# Side-chain requirements at a nanobody interface with TusD

The target is the sulfurtransferase complex subunit TusD: MQRISVLITSSPESLTACLDAVAFCRAAIDEGQSIDQIFFYQAGVYHANGLMDASANEVDLTKAWQSLAAEHAIPLLVCVGAASKRGVVDAEQATQAGLPQHNLFEPFKQVGLGEFFTLLHNSTKLVQF

The starting binder is a 124-residue nanobody: EVQLVESGGGLVQPGGSLRLSCAASGFTFSDYFMGWFRQAPGQEREFVALIDNSGDETDYSDSAKGRFTISRDNAKNTVYLQMNSLKPEDTGVYFCAAAEILAVGGSVDGKIYWGQGTQVTVSS

Folding the sequences together gives this model.
Amino acid sequence: MQRISVLITSSPESLTACLDAVAFCRAAIDEGQSIDQIFFYQAGVYHANGLMDASANEVDLTKAWQSLAAEHAIPLLVCVGAASKRGVVDAEQATQAGLPQHNLFEPFKQVGLGEFFTLLHNSTKLVQF
Amino acid sequence: EVQLVESGGGLVQPGGSLRLSCAASGFTFSDYFMGWFRQAPGQEREFVALIDNSGDETDYSDSAKGRFTISRDNAKNTVYLQMNSLKPEDTGVYFCAAAEILAVGGSVDGKIYWGQGTQVTVSS
Repeated sequence: MQRISVLITSSPESLTACLDAVAFCRAAIDEGQSIDQIFFYQAGVYHANGLMDASANEVDLTKAWQSLAAEHAIPLLVCVGAASKRGVVDAEQATQAGLPQHNLFEPFKQVGLGEFFTLLHNSTKLVQF
Repeated sequence: EVQLVESGGGLVQPGGSLRLSCAASGFTFSDYFMGWFRQAPGQEREFVALIDNSGDETDYSDSAKGRFTISRDNAKNTVYLQMNSLKPEDTGVYFCAAAEILAVGGSVDGKIYWGQGTQVTVSS
């Protein structure tokens, strides 16, 4: 049984790559493999922006990730540094930084690269989209 | 072959400073996240600091924040850990670690490469 860490660096605007990532995770689970984490990094942090309007896009990728994670108890982890630089912040960070609003909501969780590395250490594979 | 060689460890008094270095070879250094972990006797290896492949993102354990600084010099294939305000609980073997980050669509074994470690002892 493979234990897989998934790294998402592609923006949700790269729809084909991101749909492939969701499909990969579903197929891996159907084959009896486990997903240890889905880690959003660089432009991938925009997947965690809960204020993106999906009306210009037939697929809501944020909801696709949320559904996958809820069905299989997969952590949705967002690089805090990359997210902050891109204006993707949770309520705690917004309050501490004096920002007027926040846009990152559960089940997405902001974490550092250390959490990524710790979970990767327990994985047998790393796949990047 | 991937090789990571740590140096700069030693004996230091509480409140002192050390700078650790890790020289890397056998891979394209700029494609790797680099980090420092430490292990005290009888304990599991614990995260200390991590830096992404460009140096733009860093992360620190709670015990390291404000006292330690990780940096990298991609021209010299070297990652550093500047350790200030050292405490006895910082004593342990410090390991350099490397994890490959592929281009989009890539797949690798989730392998972390480790150095041999360098001993840091903080004692009055």

The site spans helices and strands of TusD. Its helical residues Leu113, Phe116 and Phe117 offer a hydrophobic surface to the binder's framework and loops. Nearby, target Tyr41, Ala82 and Lys85 meet the acidic residues of CDR2, while CDR3 pairs its backbone with the target segment from Thr124 to Gln128.

Residues are numbered sequentially along each chain, without an antibody numbering scheme. All structures here are computed models, and the binding outcomes are predictions drawn from them, not measurements. Each variant is built on and compared with the current lead, which is initially the starting binder.

## Contacts of CDR2 and CDR3

If D59S and I101T are applied to the binder, predicted binding falls sharply. Ser59 preserves the aspartate's packing and its hydrogen bonds to the backbone of target Leu113 and Gly114. Thr101, however, gives up the isoleucine's packing against target Leu7 and Phe116. That loss of hydrophobic contact is the likelier cause, although neither substitution is tested alone.

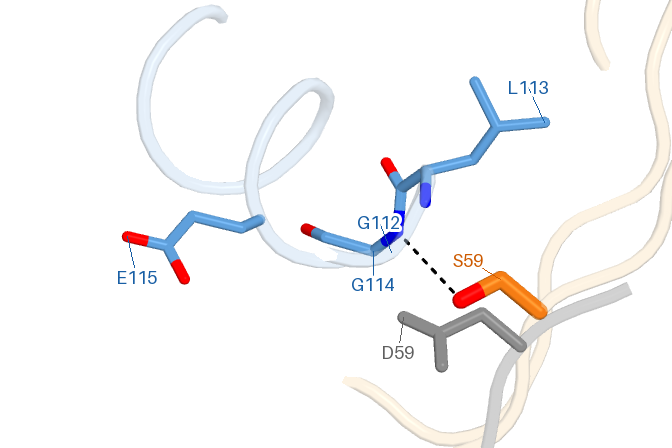
D59S beside target Gly112 to Glu115, with the old side chain in gray, the new one in orange and target residues in blue. Here and below, any dashes link polar atoms that lie close in one sampled model; the text follows the consensus of the predictions, so the two can differ.

In this binder, D56Y with G110Y reduces predicted binding. Tyr56 loses a backbone hydrogen bond to target Lys85. Tyr110 adds packing around target Leu120 and Leu126, but binder Ile101 and Val108 lose theirs on target Leu7 and Leu126, respectively. The bulky ring may be accommodated at its neighbors' expense.

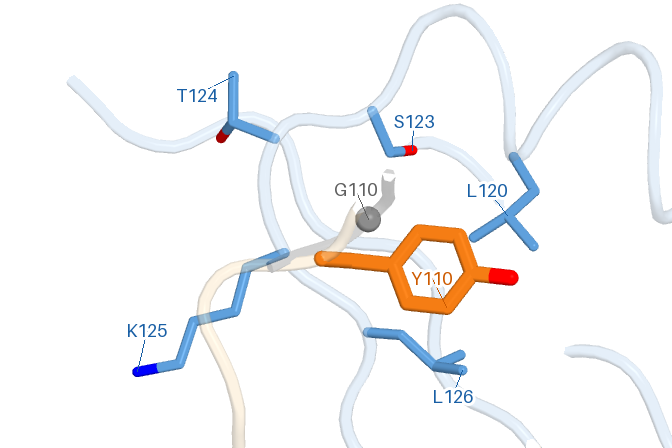
G110Y beside target Leu120 and Ser123 to Leu126.

When N53T is introduced into the current lead, modeled binding improves. Both asparagine and threonine only graze target Tyr41 from this CDR2 position, so direct contacts do not explain the gain. The β-branched threonine may steady the loop. N53T is carried forward.

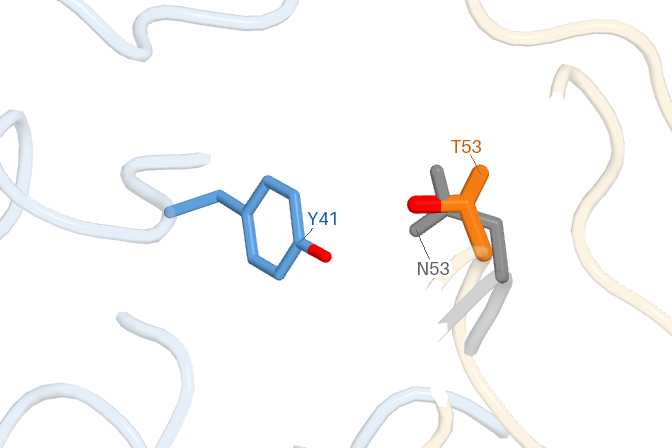
N53T beside target Tyr41.

The variant carrying E57D and S107G is predicted to bind far more loosely than the current lead. Binder Glu57 lies against target Cys79, Gly81 and Ala82 and hydrogen-bonds to the Ala82 backbone. Asp57, one methylene shorter, loses these contacts, though it keeps the salt bridge to target Lys85 and gains a hydrogen bond to Tyr41. Reach probably matters, but Gly107 in CDR3 also surrenders the serine's packing on target Val127.

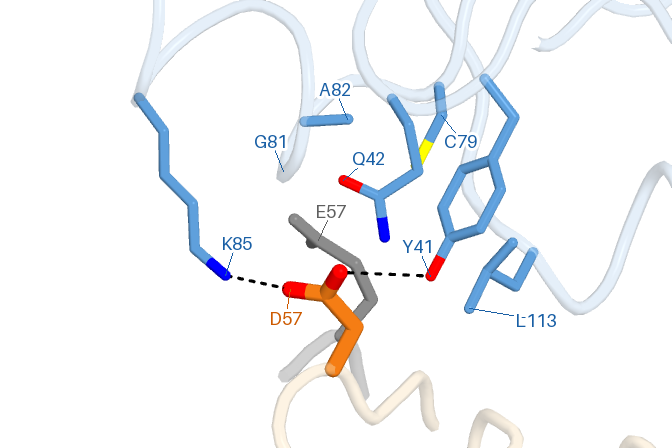
E57D among target Tyr41, Cys79, Gly81, Ala82 and Lys85.

In the models, G106Y with I112L appears to be neutral. Within CDR3, Tyr106 trades a backbone hydrogen bond with target Gln128 for packing against Phe129. Leu112 retains the isoleucine's contacts with target Phe117 and His121 and adds Leu120. Gains and losses may cancel, and the lead is unchanged.

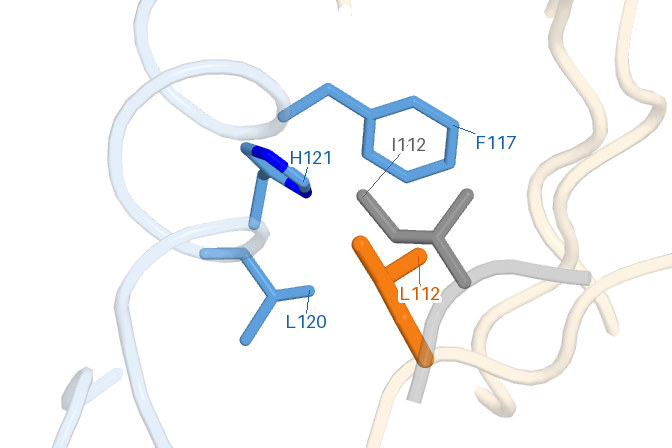
I112L beside target Phe117, Leu120 and His121.

## Around target Tyr41

If F33Y and D56N are applied, binding is expected to drop steeply. In CDR1, Tyr33 still meets target Tyr41 and Phe117 but exchanges Phe116 for Leu113, suggesting that its hydroxyl fits this largely nonpolar spot poorly. Asn56 also loses the backbone hydrogen bond to target Lys85, so this variant cannot apportion the cost.

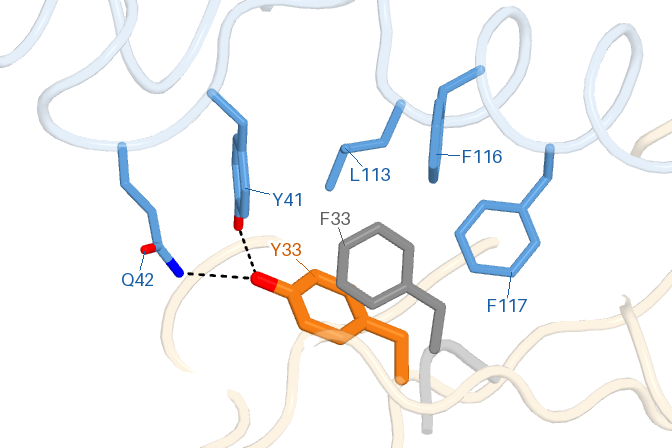
F33Y among target Tyr41, Leu113, Phe116 and Phe117.

D52A alone greatly reduces predicted binding. Binder Asp52 rests against target Tyr41 and hydrogen-bonds to it, whereas the methyl group of alanine scarcely reaches it and cannot accept a hydrogen bond. With no other substitution involved, this polar contact appears to be an anchor for CDR2.

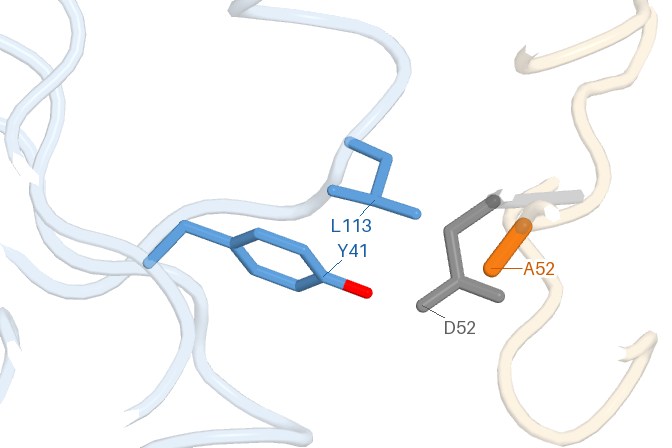
D52A beside target Tyr41 and Leu113.

When T53M and V108I are introduced, computed binding declines. Met53, like the threonine, makes only glancing contact near target Tyr41. Ile108 keeps the backbone hydrogen bond with target Leu126 but loses the valine's packing there, and binder Ile101 loses its contact with target Phe116. New contacts elsewhere in CDR3 apparently do not compensate.

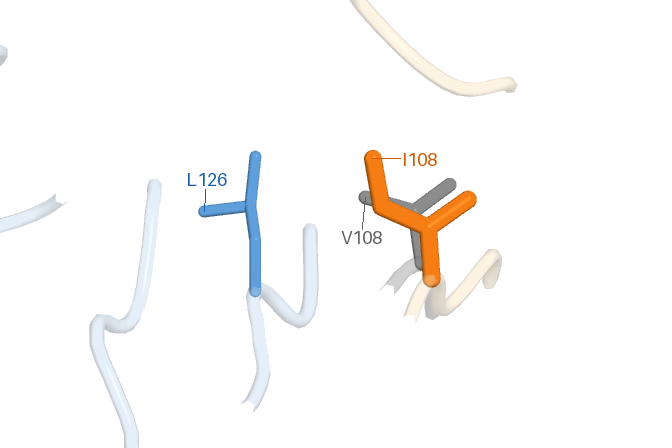
V108I beside target Leu126.

The D52R and D56T variant is predicted to be a much weaker binder than the current lead. The original residues hydrogen-bond to target Tyr41 and Lys85, respectively, but the variant cannot be placed reliably, so its contacts are unknown. A long, positive arginine is plausibly a poor replacement for the compact carboxylate.

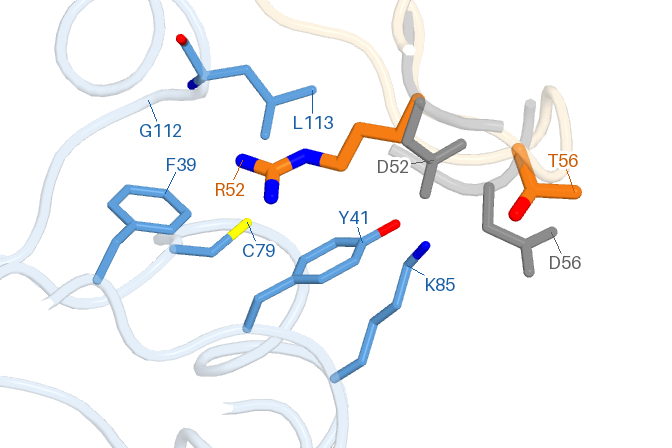
D52R and D56T laid onto the current lead's pose, near target Tyr41, Cys79, Lys85 and Leu113.

## Along the target's terminal strand

V104P with G110V appears to strengthen binding in the models. In the current lead, Gly110 only brushes the target. Val110 packs against target Leu120 and Ser123 through Leu126 and makes a backbone hydrogen bond with Thr124. Pro104 remains peripheral, so filling the space at position 110 is an attractive explanation, though proline could also shape CDR3. Both substitutions are carried forward.

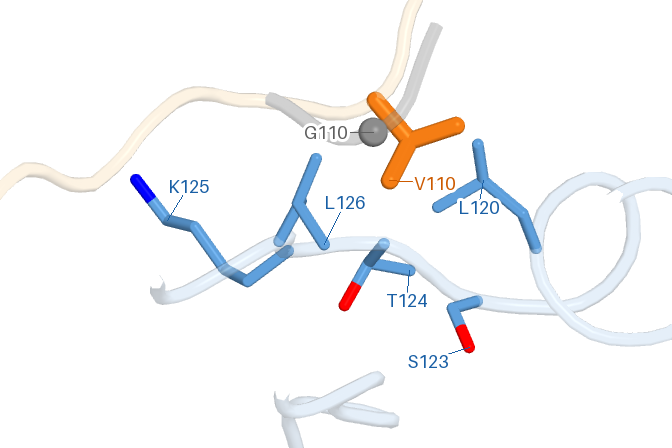
G110V beside target Leu120 and Ser123 to Leu126.

If L50I and I101L are applied, predicted binding goes down. In CDR2, Ile50 keeps the leucine's contacts with target Leu113 and Phe117. Leu101 packs against target Leu7 instead of Phe116, and binder Val108 and Trp114 each lose a packing contact. Both exchanges conserve size and hydrophobicity, which points to side-chain shape.

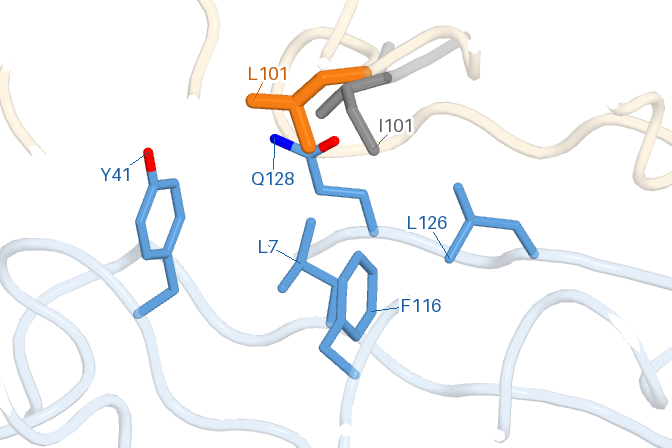
I101L among target Leu7, Tyr41, Phe116, Leu126 and Gln128.

In this binder, P104V with V108F boosts predicted binding. The restored Val104 makes a backbone hydrogen bond to target Gln128, while binder Gly105 loses its own. Phe108 maintains backbone pairing with target Leu126 and moves its packing from Leu126 to Gln128, perhaps because the broad ring reaches farther along the strand. The effects are not separated, and both substitutions enter the lead.

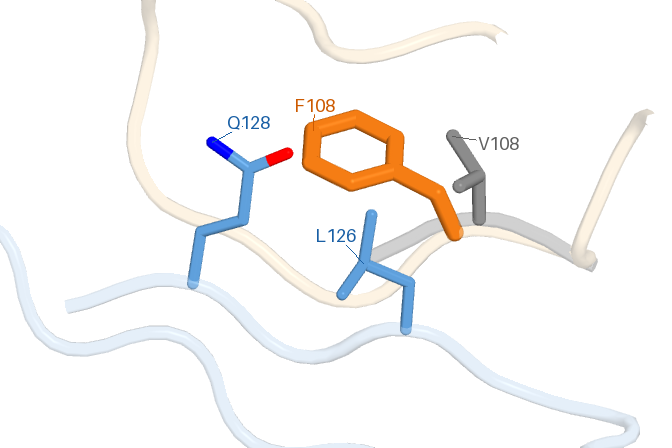
V108F beside target Leu126 and Gln128.

The variant with I51F and L102T is expected to bind less tightly than the current lead. Position 51 stays at the fringe of target Leu113, and Thr102 retains the backbone hydrogen bond to target Gln128. The cost may be indirect, since binder Glu57 loses packing on target Cys79 and Leu113, as does binder Phe108 on target Gln128.

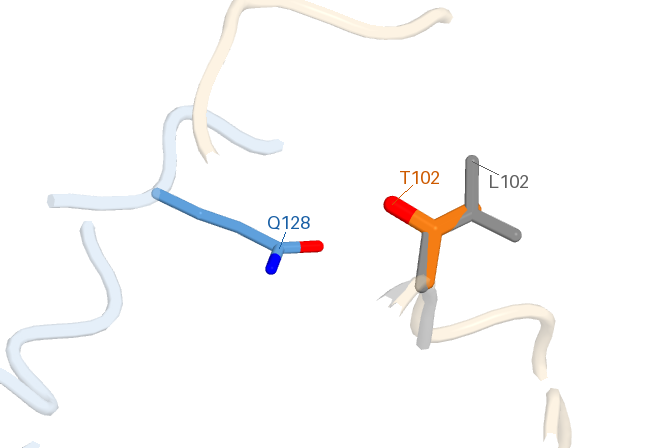
L102T beside target Gln128.

## The hydrophobic helix and its polar border

In the models, D52Y with I112Y appears to compromise binding severely. Tyr112 keeps the isoleucine's helix contacts and adds a hydrogen bond to the backbone of target Phe117. Tyr52 replaces the hydrogen bond to target Tyr41 with packing, while binder Phe33 loses contact with that ring. Given the D52A result, position 52 is the more probable source.

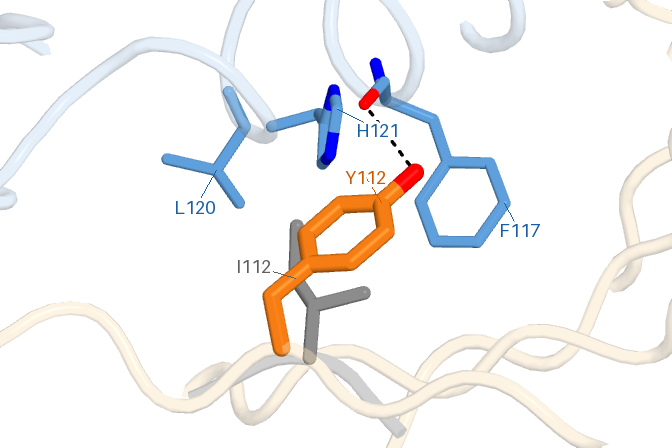
I112Y beside target Phe117, Leu120 and His121.

When F33Y is introduced by itself, modeled binding declines sharply. Tyr33 keeps target Phe116 but no longer packs against Tyr41, and binder Glu57 shifts from target Cys79 and Leu113 toward Tyr41. The rearrangement differs from that in the earlier F33Y variant, yet both suggest that the added hydroxyl disturbs this aromatic cluster.

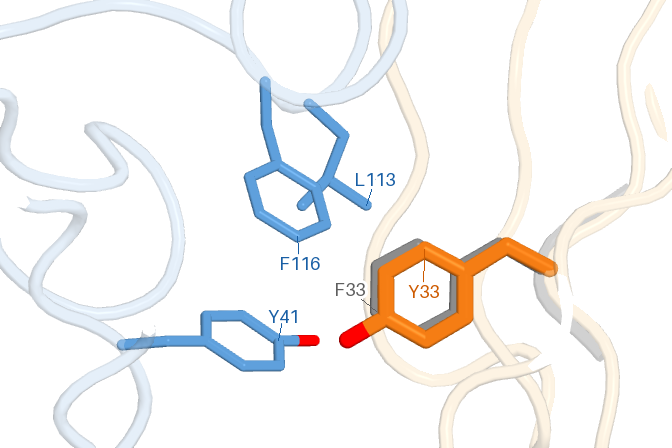
F33Y among target Tyr41, Leu113 and Phe116.

The E57S and F108V variant is predicted to bind far more weakly than the current lead. Short, uncharged Ser57 forfeits the glutamate's packing, its salt bridge to target Lys85 and its hydrogen bond to Ala82. Val108 returns to packing on target Leu126 instead of Gln128. Both may contribute, though the losses at position 57 are more extensive.

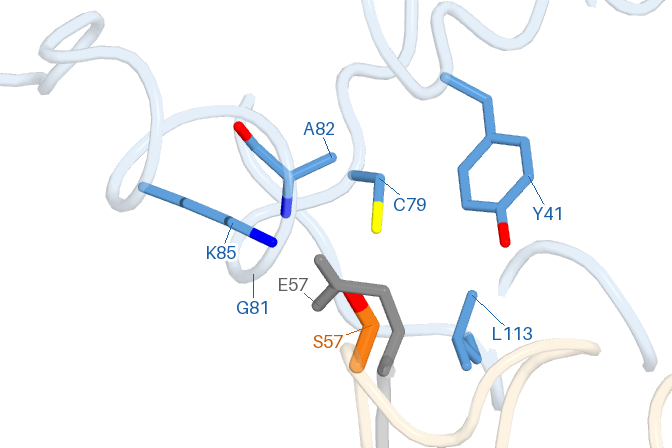
E57S among target Cys79, Gly81, Ala82, Lys85 and Leu113.

If L50R and G105N are applied, computed binding drops steeply. No dependable complex emerges, so any explanation rests on the lead. There, binder Leu50 lies against target Leu113 and Phe117, where a charge would probably be costly to bury, while binder Gly105 only skims target Gln128.

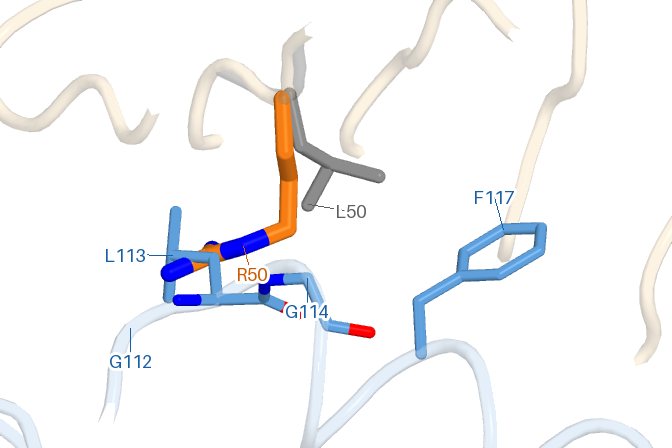
L50R laid onto the current lead's pose, near target Gly112, Leu113, Gly114 and Phe117.

V104W with I112T leaves predicted binding about the same. Trp104 keeps the hydrogen bond to target Gln128, which uses the binder's backbone and so may tolerate a larger side chain. Thr112 stays against target Phe117 and replaces packing on Leu120 and His121 with a hydrogen bond to His121, possibly an even trade. Neither substitution is retained.

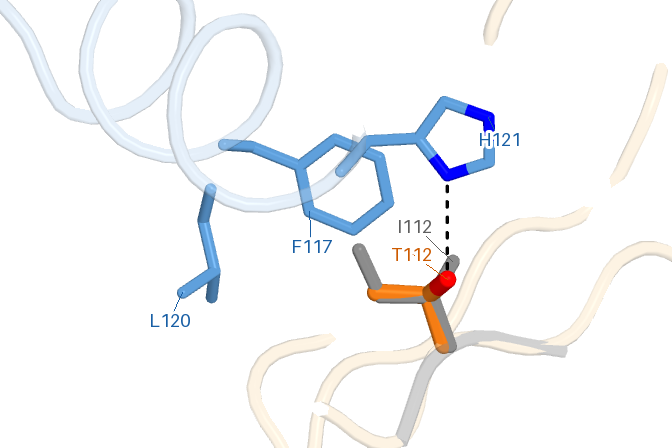
I112T beside target Phe117, Leu120 and His121.

## The interface as a whole

The best design of the series differs from the start by N53T, V108F and G110V, and is predicted to bind far better, with a confidently modeled interface.

Its sequence is: EVQLVESGGGLVQPGGSLRLSCAASGFTFSDYFMGWFRQAPGQEREFVALIDTSGDETDYSDSAKGRFTISRDNAKNTVYLQMNSLKPEDTGVYFCAAAEILAVGGSFDVKIYWGQGTQVTVSS

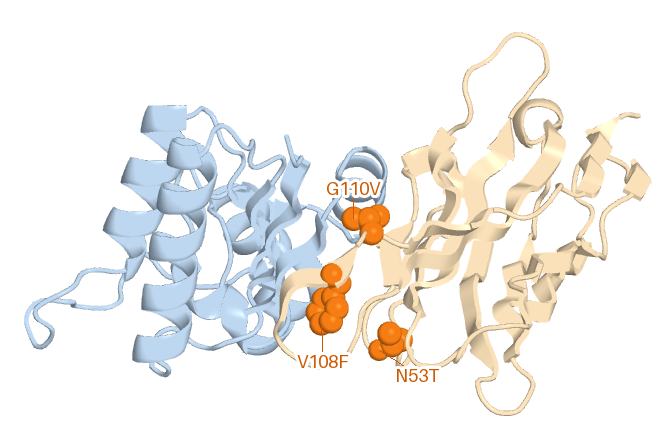
The final complex, with the target in pale blue, the binder in pale orange and the side chains that differ from the start as orange spheres.

Around target Tyr41 and Lys85, the predictions favor precise chemistry from the binder: phenylalanine at 33, a hydrogen-bonding aspartate at 52, and a glutamate at 57 long enough to engage both target Ala82 and Lys85. Threonine is preferred at 53, for reasons the contacts leave open.

Against the target's hydrophobic helix, they favor nonpolar binder residues, notably Leu50 and Ile101, supported by framework Phe37, Phe47 and Trp114. Along the terminal strand, they favor backbone pairing by CDR3, with an aromatic ring at 108 and a compact hydrophobic side chain at 110. Binder positions 104 and 112 seem more permissive, although these helix and strand preferences all rest on paired substitutions.

The predictions argue most directly against adding a hydroxyl at binder position 33 or removing the carboxylate at 52. Paired substitutions also caution against shortening residue 57, placing a charge at 50, or changing residue 101 so that it leaves target Phe116.